# Fitting a minibinder to the surface of YoeB

The surface this minibinder covers on the mRNA interferase YoeB is built from short helices and the loops around them. Acidic side chains border a small nonpolar patch, and a phenylalanine sits in a loop near the target's N-terminus. The binder lays its second helix across this surface.

Target sequence: MNFNTRGGLKLQIEISNKKLGKKLYDLNALSKDIGFEMAKKLKQRISELDAAENFKEYLDTGLGDPHPLVGNLDKHFGIKINKNYRLIVEPLSEKLDNNSLKKCEKVNLKGVADYHDGKCEWLIP

Starting binder sequence: MSEKARILMALIKKIDKQIKEKAKELKEVKKRYGSGNKPNKEERKVKIEYLAKRVELVAKEKALTIALKEFLEELEKEEKENQ

Folding the sequences together gives this model.
């Protein structure tokens, strides 16, 4: 029985890698891998994304200082979880202009990485 | 339907109404500050407050939905065991 049918009124979070998905939603396992404080901030960022109506609404808050990435992570955004690490998010949108991002109701979470100058060093997966 | 299930459903419905009311308030704020590509500092502050409240409401709704689902599953199991 489906008790919540707010489809199209909130951002949907997809995690294509199943092992990553289990880890990202299991605070104890995540804390063991990356430490409690980073796991707590990561869960906070995911909760904020999950509550947004679309990706542009999240971007407009500036939370986590989201920035588009380049190179191998073109069309992805980095959302800060601490000084060095970012949650890597792929908006499922053909274009990244404002009108397209206002219509973007699904994102794919790729993981947590240390990203700078096009170089990506993954922490999770 | 059991009284506990009715209470849980009513609480979920009330929270959903509060979420919809907050969404309407945000739309009015957007009209006041305009629709520029990049929000100004005041608009950003309001959007952060809105998102924080929505995070709270969504979390409550999810917790209640899980509690209702678990309760209904336990009732179904008890009915099968009593047949």
């Amino acid at each position: 029985m489906n008790f919540n049918t707010r489809g199209g009124l909130k951002l949907q979070i997809e995690i294509s890698n199943k092992k990553l998905g289990k880890k990202l939603y299991d605070l104890n396992a995540l804390s063991k891998d990356i430490g409690f404080e980073m796991a707590k901030k990561l869960k906070q960022r995911i909760s904020e994304l999950d509550a947004a109506e679309n990706f542009k609404e999240y971007l407009d808050t500036g939370l986590g200082d989201p920035h588009p990435l380049v190179g191998n992570l073109d069309k992805h955004f980095g959302i800060k979880i601490n000084k060095n690490y970012r949650l890597i998010v792929e908006p499922l949108s053909e274009k990244l202009d404002n009108n397209s991002l206002k219509k973007c109701e699904k994102v794919n979470l790729k993981g947590v990485a240390d990203y700078h100058d096009g170089k990506c060093e993954w922490l999770i997966p | 339907m059991s009284e506990k299930a009715r209470i849980l459903m009513a609480l979920i419905k009330k929270i959903d109404k509060q979420i919809k009311e907050k969404a309407k308030e945000l739309k009015e704020v957007k009209k006041r500050y305009g629709s520029g590509n990049k929000p100004n500092k005041e608009e950003r502050k309001v959007k952060i407050e809105y998102l924080a409240k929505r995070v709270e409401l969504v979390a409550k709704e999810k917790a209640l939905t899980i509690a209702l689902k678990e309760f209904l599953e336990e009732l179904e199991k008890e009915e099968k065991e009593n047949q």

All structures and binding outcomes here are computed predictions, not measurements. Each mutation is made in the binder, and each mutant is built on and compared with the current lead, the best design so far.

## The acidic rim and the nonpolar patch

Hypothetically, would Lys47Arg make binding worse or better?

Prediction: Better. On the binder's second helix, lysine forms a salt bridge with target Asp60. Arginine keeps it, adds another to target Glu57 and rests against Thr61, probably because its broad charged tip can span neighbouring acids. Binder Leu68 loses contact with target Phe3, but this mutant becomes the current lead.

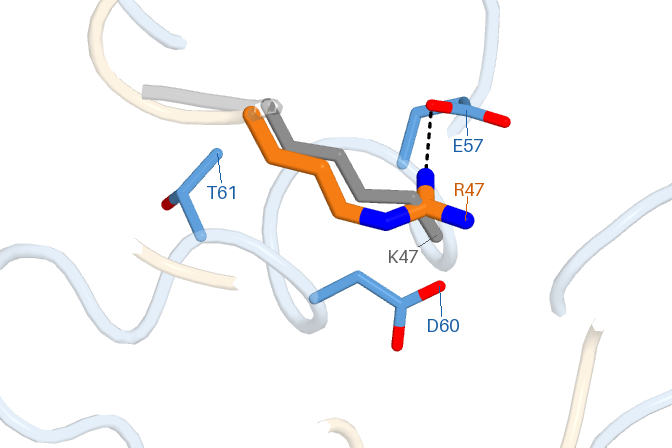
Lys47Arg, with the old side chain in gray, the new one in orange, and target Glu57, Asp60 and Thr61 in blue. Here and below, any dashes link polar atoms that lie close in one sampled model; the discussion ignores those that don't recur across predictions.

Should we expect Arg54Leu to boost binding?

Prediction: No, expect a steep decline. Two turns along the helix, binder Arg54 pairs with target Glu53 and hydrogen-bonds to the target backbone at Leu9 and Ala51. Leucine can do neither, which may explain why no reliable complex emerges.

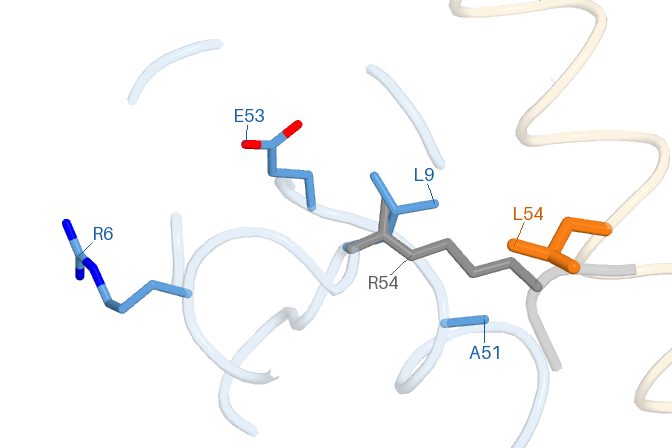
Arg54Leu beside target Arg6, Leu9, Ala51 and Glu53.

Would dropping Leu51Glu from the panel mean missing a better binder?

Prediction: No, binding declines sharply. Binder Leu51 nestles among target Glu48, Ala51, Ala52 and Thr61. The mutant has no dependable placement, plausibly because burying a negative charge in a patch ringed by acids is costly.

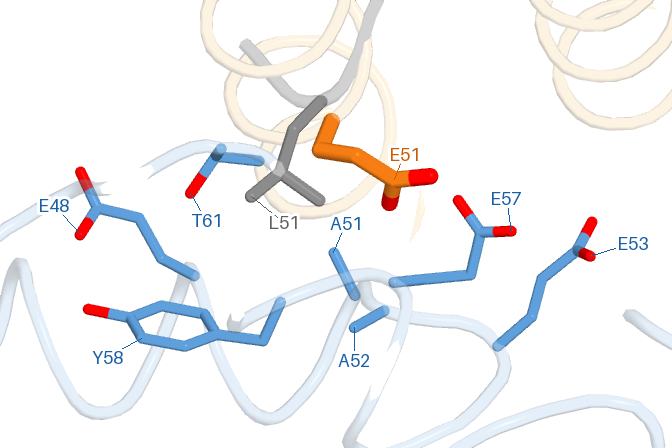
Leu51Glu laid onto the current lead's pose, with target Glu48, Ala51, Ala52, Glu53, Glu57, Tyr58 and Thr61.

## The binder's loop and the helix that follows

Would Asn37Leu be a gain or a loss for binding?

Prediction: Neither one. In the current lead, this loop asparagine only grazes target Lys56 and Asn98. Leucine does the same, so it seems to find little surface to bury.

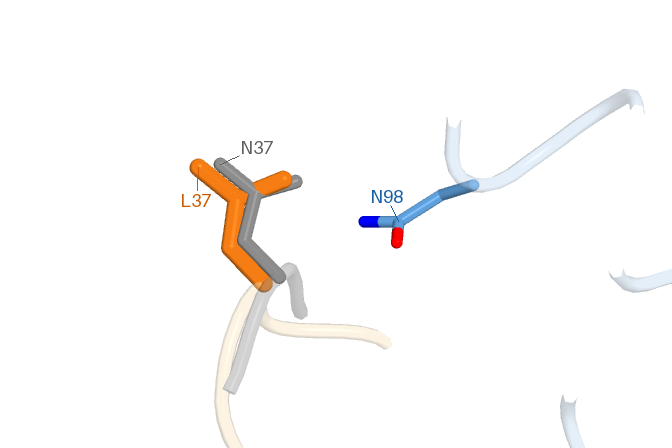
Asn37Leu near target Asn98.

If the Leu51Pro mutant were made, would it lose grip on the target?

Prediction: Yes, its grip would loosen greatly. Proline lacks leucine's reach toward target Ala51, Ala52 and Thr61, and it tends to break helices. Either effect could account for the lack of a convincing bound structure.

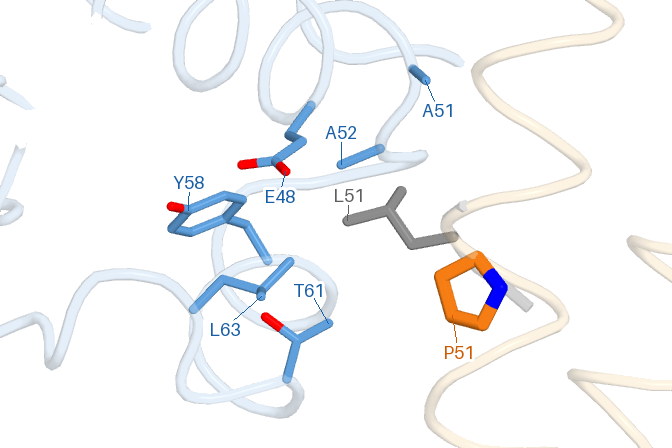
Leu51Pro laid onto the current lead's pose, with target Glu48, Ala51, Ala52, Tyr58, Thr61 and Leu63.

Would Arg44Tyr make this binder worse or better?

Prediction: Far worse. Binder Arg44 lies against target Thr61 early in the second helix, and with tyrosine the binder cannot be placed reliably. A rigid ring may fit poorly where a flexible, positive chain suits the acidic surroundings, though that modest contact hardly explains so large a drop.

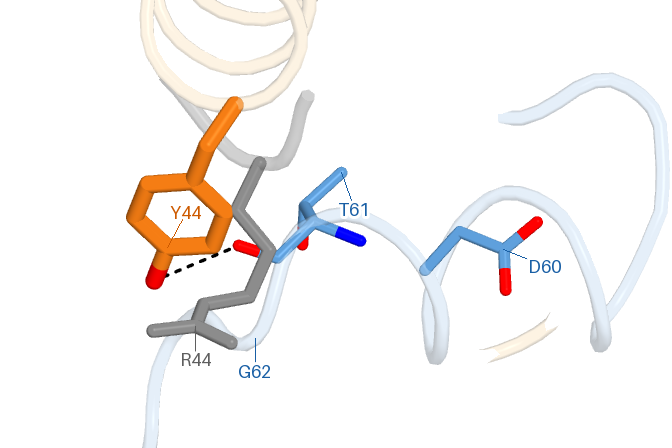
Arg44Tyr beside target Asp60, Thr61 and Gly62.

Should we expect Val55Ile to strengthen binding?

Prediction: No, expect a large decline. Binder Val55 sits against the target helix at Ser47, Glu48 and Ala51. Isoleucine adds just one carbon, yet the docking becomes uncertain, suggesting that the helices meet with no room to spare.

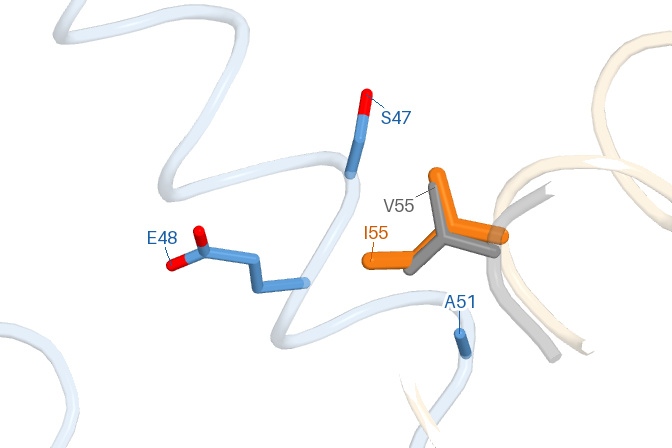
Val55Ile against target Ser47, Glu48 and Ala51.

Would we miss a better binder by leaving out Asn37His?

Prediction: No, it binds about the same. Histidine gives up asparagine's faint touch on target Lys56 and Asn98, which apparently contributes little.

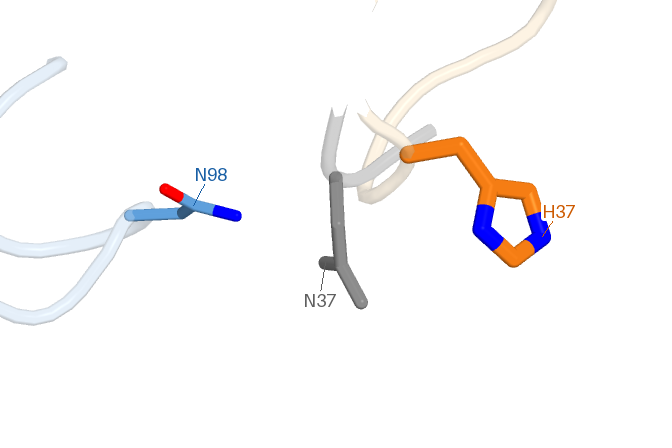
Asn37His near target Asn98.

Would Arg54Ile be a gain or a loss?

Prediction: A heavy loss. Like leucine, isoleucine offers no charge to target Glu53 and no side-chain hydrogen bonds to the target backbone, and it yields no trustworthy complex. Nonpolar bulk alone appears insufficient here.

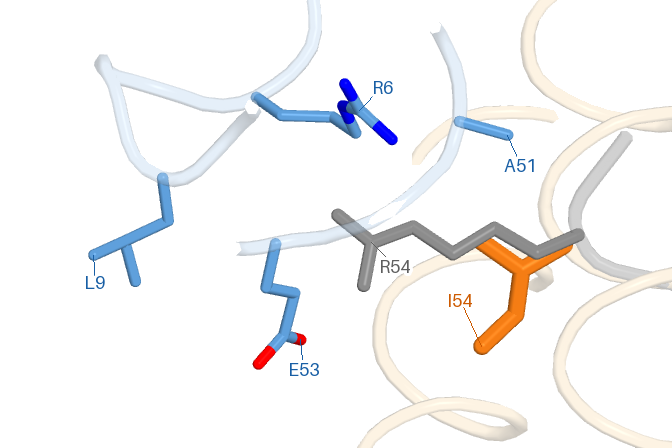
Arg54Ile laid onto the current lead's pose, with target Arg6, Leu9, Ala51 and Glu53.

Would an Arg47Glu mutant lose its grip?

Prediction: Yes, its grip would loosen severely. Arginine bridges target Glu57 and Asp60, whereas glutamate would face them with their own charge. Repulsion is a likely reason that no clear binding arrangement remains.

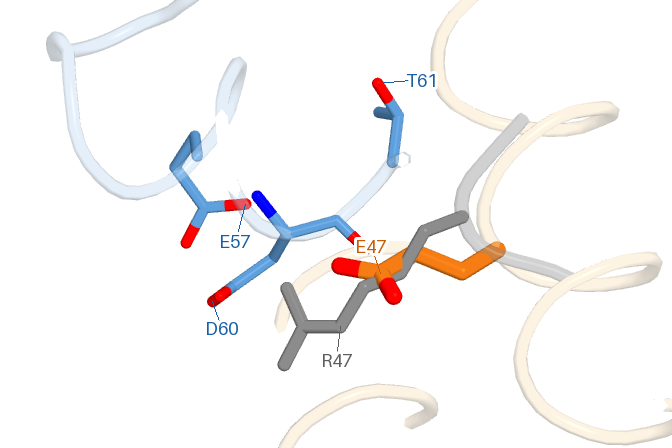
Arg47Glu laid onto the current lead's pose, with target Glu57, Asp60 and Thr61.

## The target's N-terminal loop and the neighbouring patch

Hypothetically, would Ala23Glu make binding worse or better?

Prediction: Better. On the binder's first helix, alanine scarcely reaches target Glu53. Glutamate extends to a salt bridge with target Arg6, although it also comes close to the like-charged Glu53, whose salt bridge with binder Arg54 drops out in this model. Reaching the target's loop seems worth that price, and Glu23 joins Arg47 in the current lead.

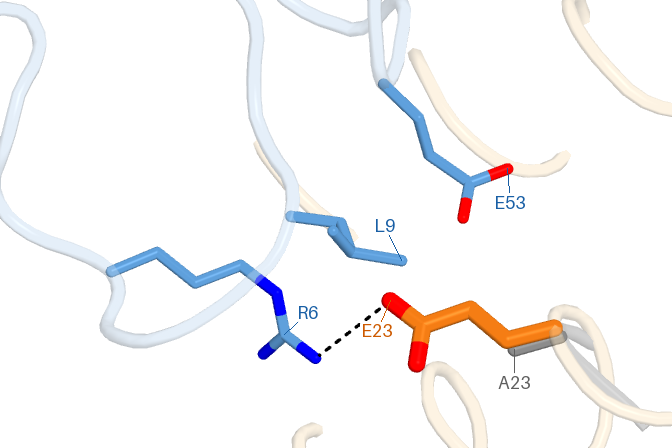
Ala23Glu with target Arg6, Leu9 and Glu53.

Should we expect a boost from Leu68Gln?

Prediction: Yes, a boost is likely. Late in the second helix, leucine has no stable target contact in the current lead, while glutamine lies against target Phe3, as an amide can against an aromatic ring. Distant contacts also shift, with binder Asn37 trading its hydrogen bond to target Asn98 for bonds to Lys56 and Lys102, so the benefit may not be wholly local. Gln68 is carried forward.

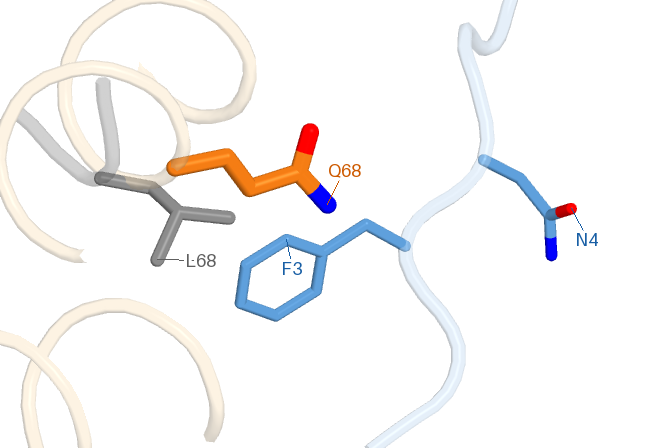
Leu68Gln beside target Phe3 and Asn4.

Would dropping Leu51Phe mean missing a better binder?

Prediction: No, binding falls steeply. Binder Leu51 now touches target Tyr58 as well as Glu48, Ala51, Ala52 and Thr61. Phenylalanine is also nonpolar but gives no credible fit, so size and shape probably matter too.

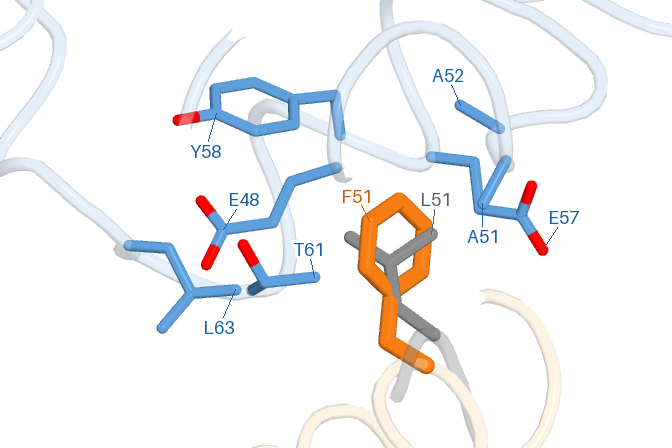
Leu51Phe laid onto the current lead's pose, with target Glu48, Ala51, Ala52, Glu57, Tyr58, Thr61 and Leu63.

Would Glu23Arg be a gain or a loss for binding?

Prediction: Neither one. The salt bridge to target Arg6 disappears, as do the contacts that binder Asp16, Ile19 and Glu61 make with that residue. Yet the new arginine leans on Arg6 and hydrogen-bonds to its backbone despite their like charges. Reach may therefore count for more than the sign of the charge. Glu23 stays.

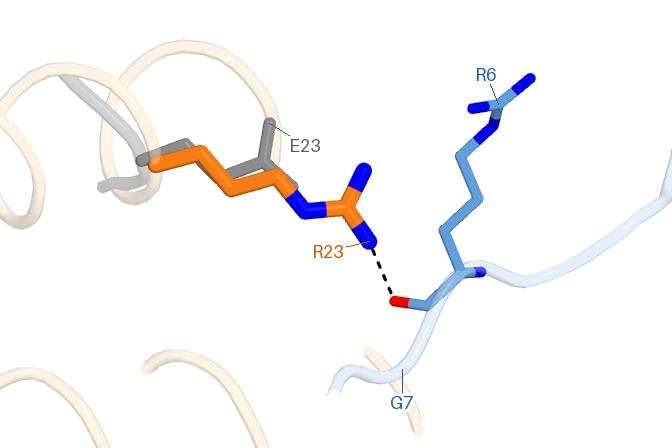
Glu23Arg beside target Arg6 and Gly7.

## The flanks of the interface

If the Ser35Glu mutant were made, would it lose grip?

Prediction: No, its grip stays about the same. Both side chains merely brush target Lys102 from the binder's loop, and glutamate forms no salt bridge. Binder Glu61 loses a hydrogen bond to the backbone of target Gly7, at no evident cost.

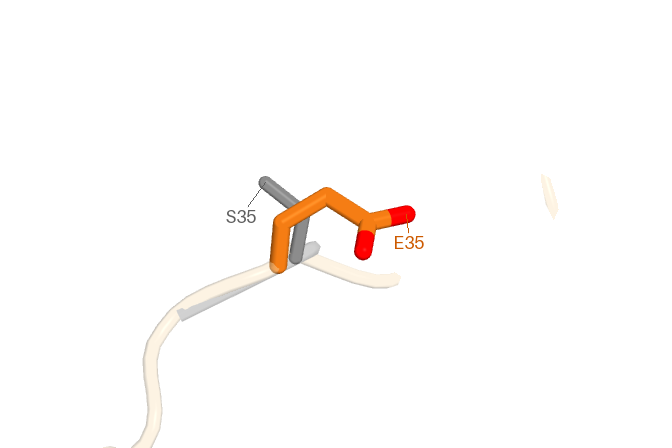
Ser35Glu, with no target residue close enough to be drawn.

Would Leu72Ile make binding worse or better?

Prediction: Neither better nor worse. Binder Leu72 touches target Phe3 from far along the second helix, and isoleucine does not hold that contact. Binder Gln68 and Phe71 may cover the ring well enough without it.

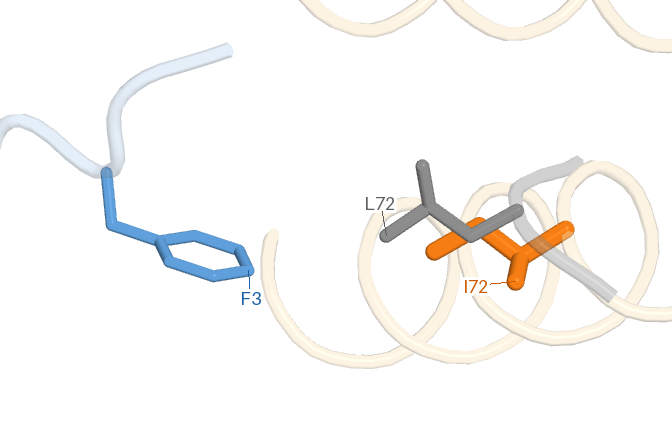
Leu72Ile near target Phe3.

Should we expect Ile48Leu to boost binding?

Prediction: No, expect a decline. Both isomers contact target Thr61 and Leu63, but with leucine, binder Leu51 loses target Glu48 and binder Val55 loses target Ser47. Moving the side chain's branch point may shift how the second helix is seated.

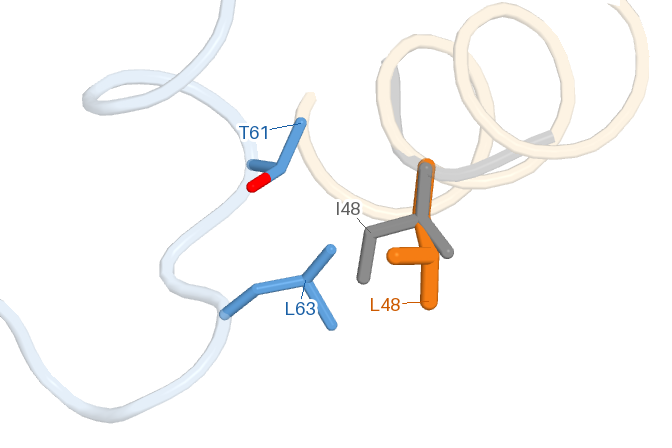
Ile48Leu against target Thr61 and Leu63.

Would leaving Tyr33Val off the panel cost us a better binder?

Prediction: No, it binds about the same. This loop tyrosine skims target Glu57, and the shorter valine makes no lasting contact. Elsewhere, binder Arg47 gains packing against target Asp60, while binder Leu51 and Glu61 lose target Tyr58 and Gly7 respectively, apparently with little net effect.

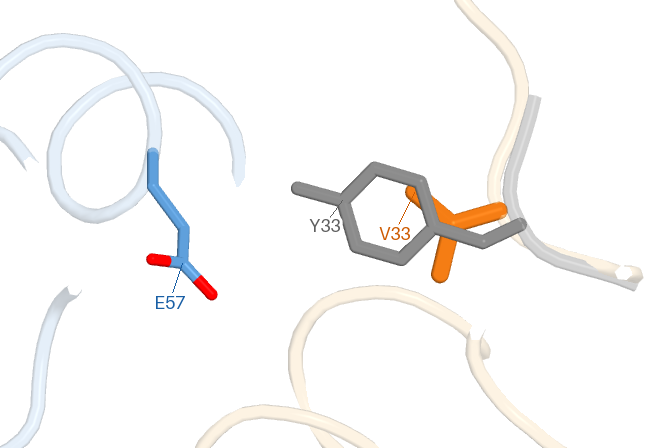
Tyr33Val near target Glu57.

## The whole interface

The best design overall is Ala23Glu/Lys47Arg/Leu68Gln. It is predicted to bind far better than the starting design, and its interface is modelled with confidence.

Final binder sequence: MSEKARILMALIKKIDKQIKEKEKELKEVKKRYGSGNKPNKEERKVRIEYLAKRVELVAKEKALTIAQKEFLEELEKEEKENQ

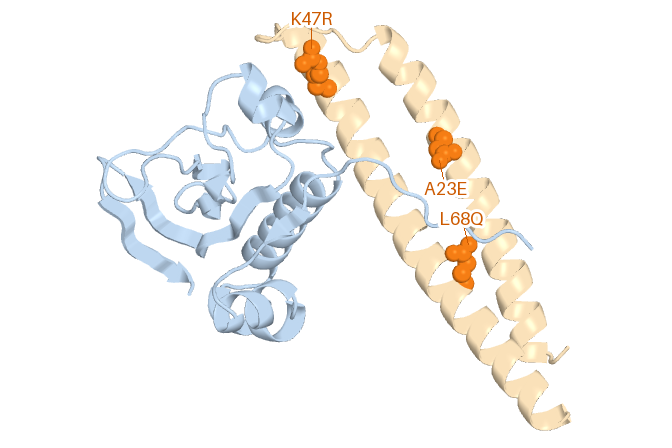
The final complex, with the target in pale blue, the binder in pale orange, and the Ala23Glu/Lys47Arg/Leu68Gln side chains as orange spheres.

What, then, does YoeB want from a binder? The predictions favor a closely fitted aliphatic core on the second helix, with binder Ile48, Leu51 and Val55 covering the target around Ala51 and Thr61. Beside that core, they favor arginines at binder positions 44, 47 and 54, the last two pairing with target Asp60 and Glu53 in the final model. Toward the target's N-terminus, they favor a long polar side chain at binder position 23 to reach target Arg6, and glutamine at 68 against target Phe3.

Binder positions 33, 35, 37 and 72 appear tolerant of the mutations tried. The predictions argue against acids at 47 or 51, nonpolar replacements at 54, tyrosine at 44, and proline or phenylalanine at 51. In the core, even conservative swaps at 48 and 55 are expected to weaken binding.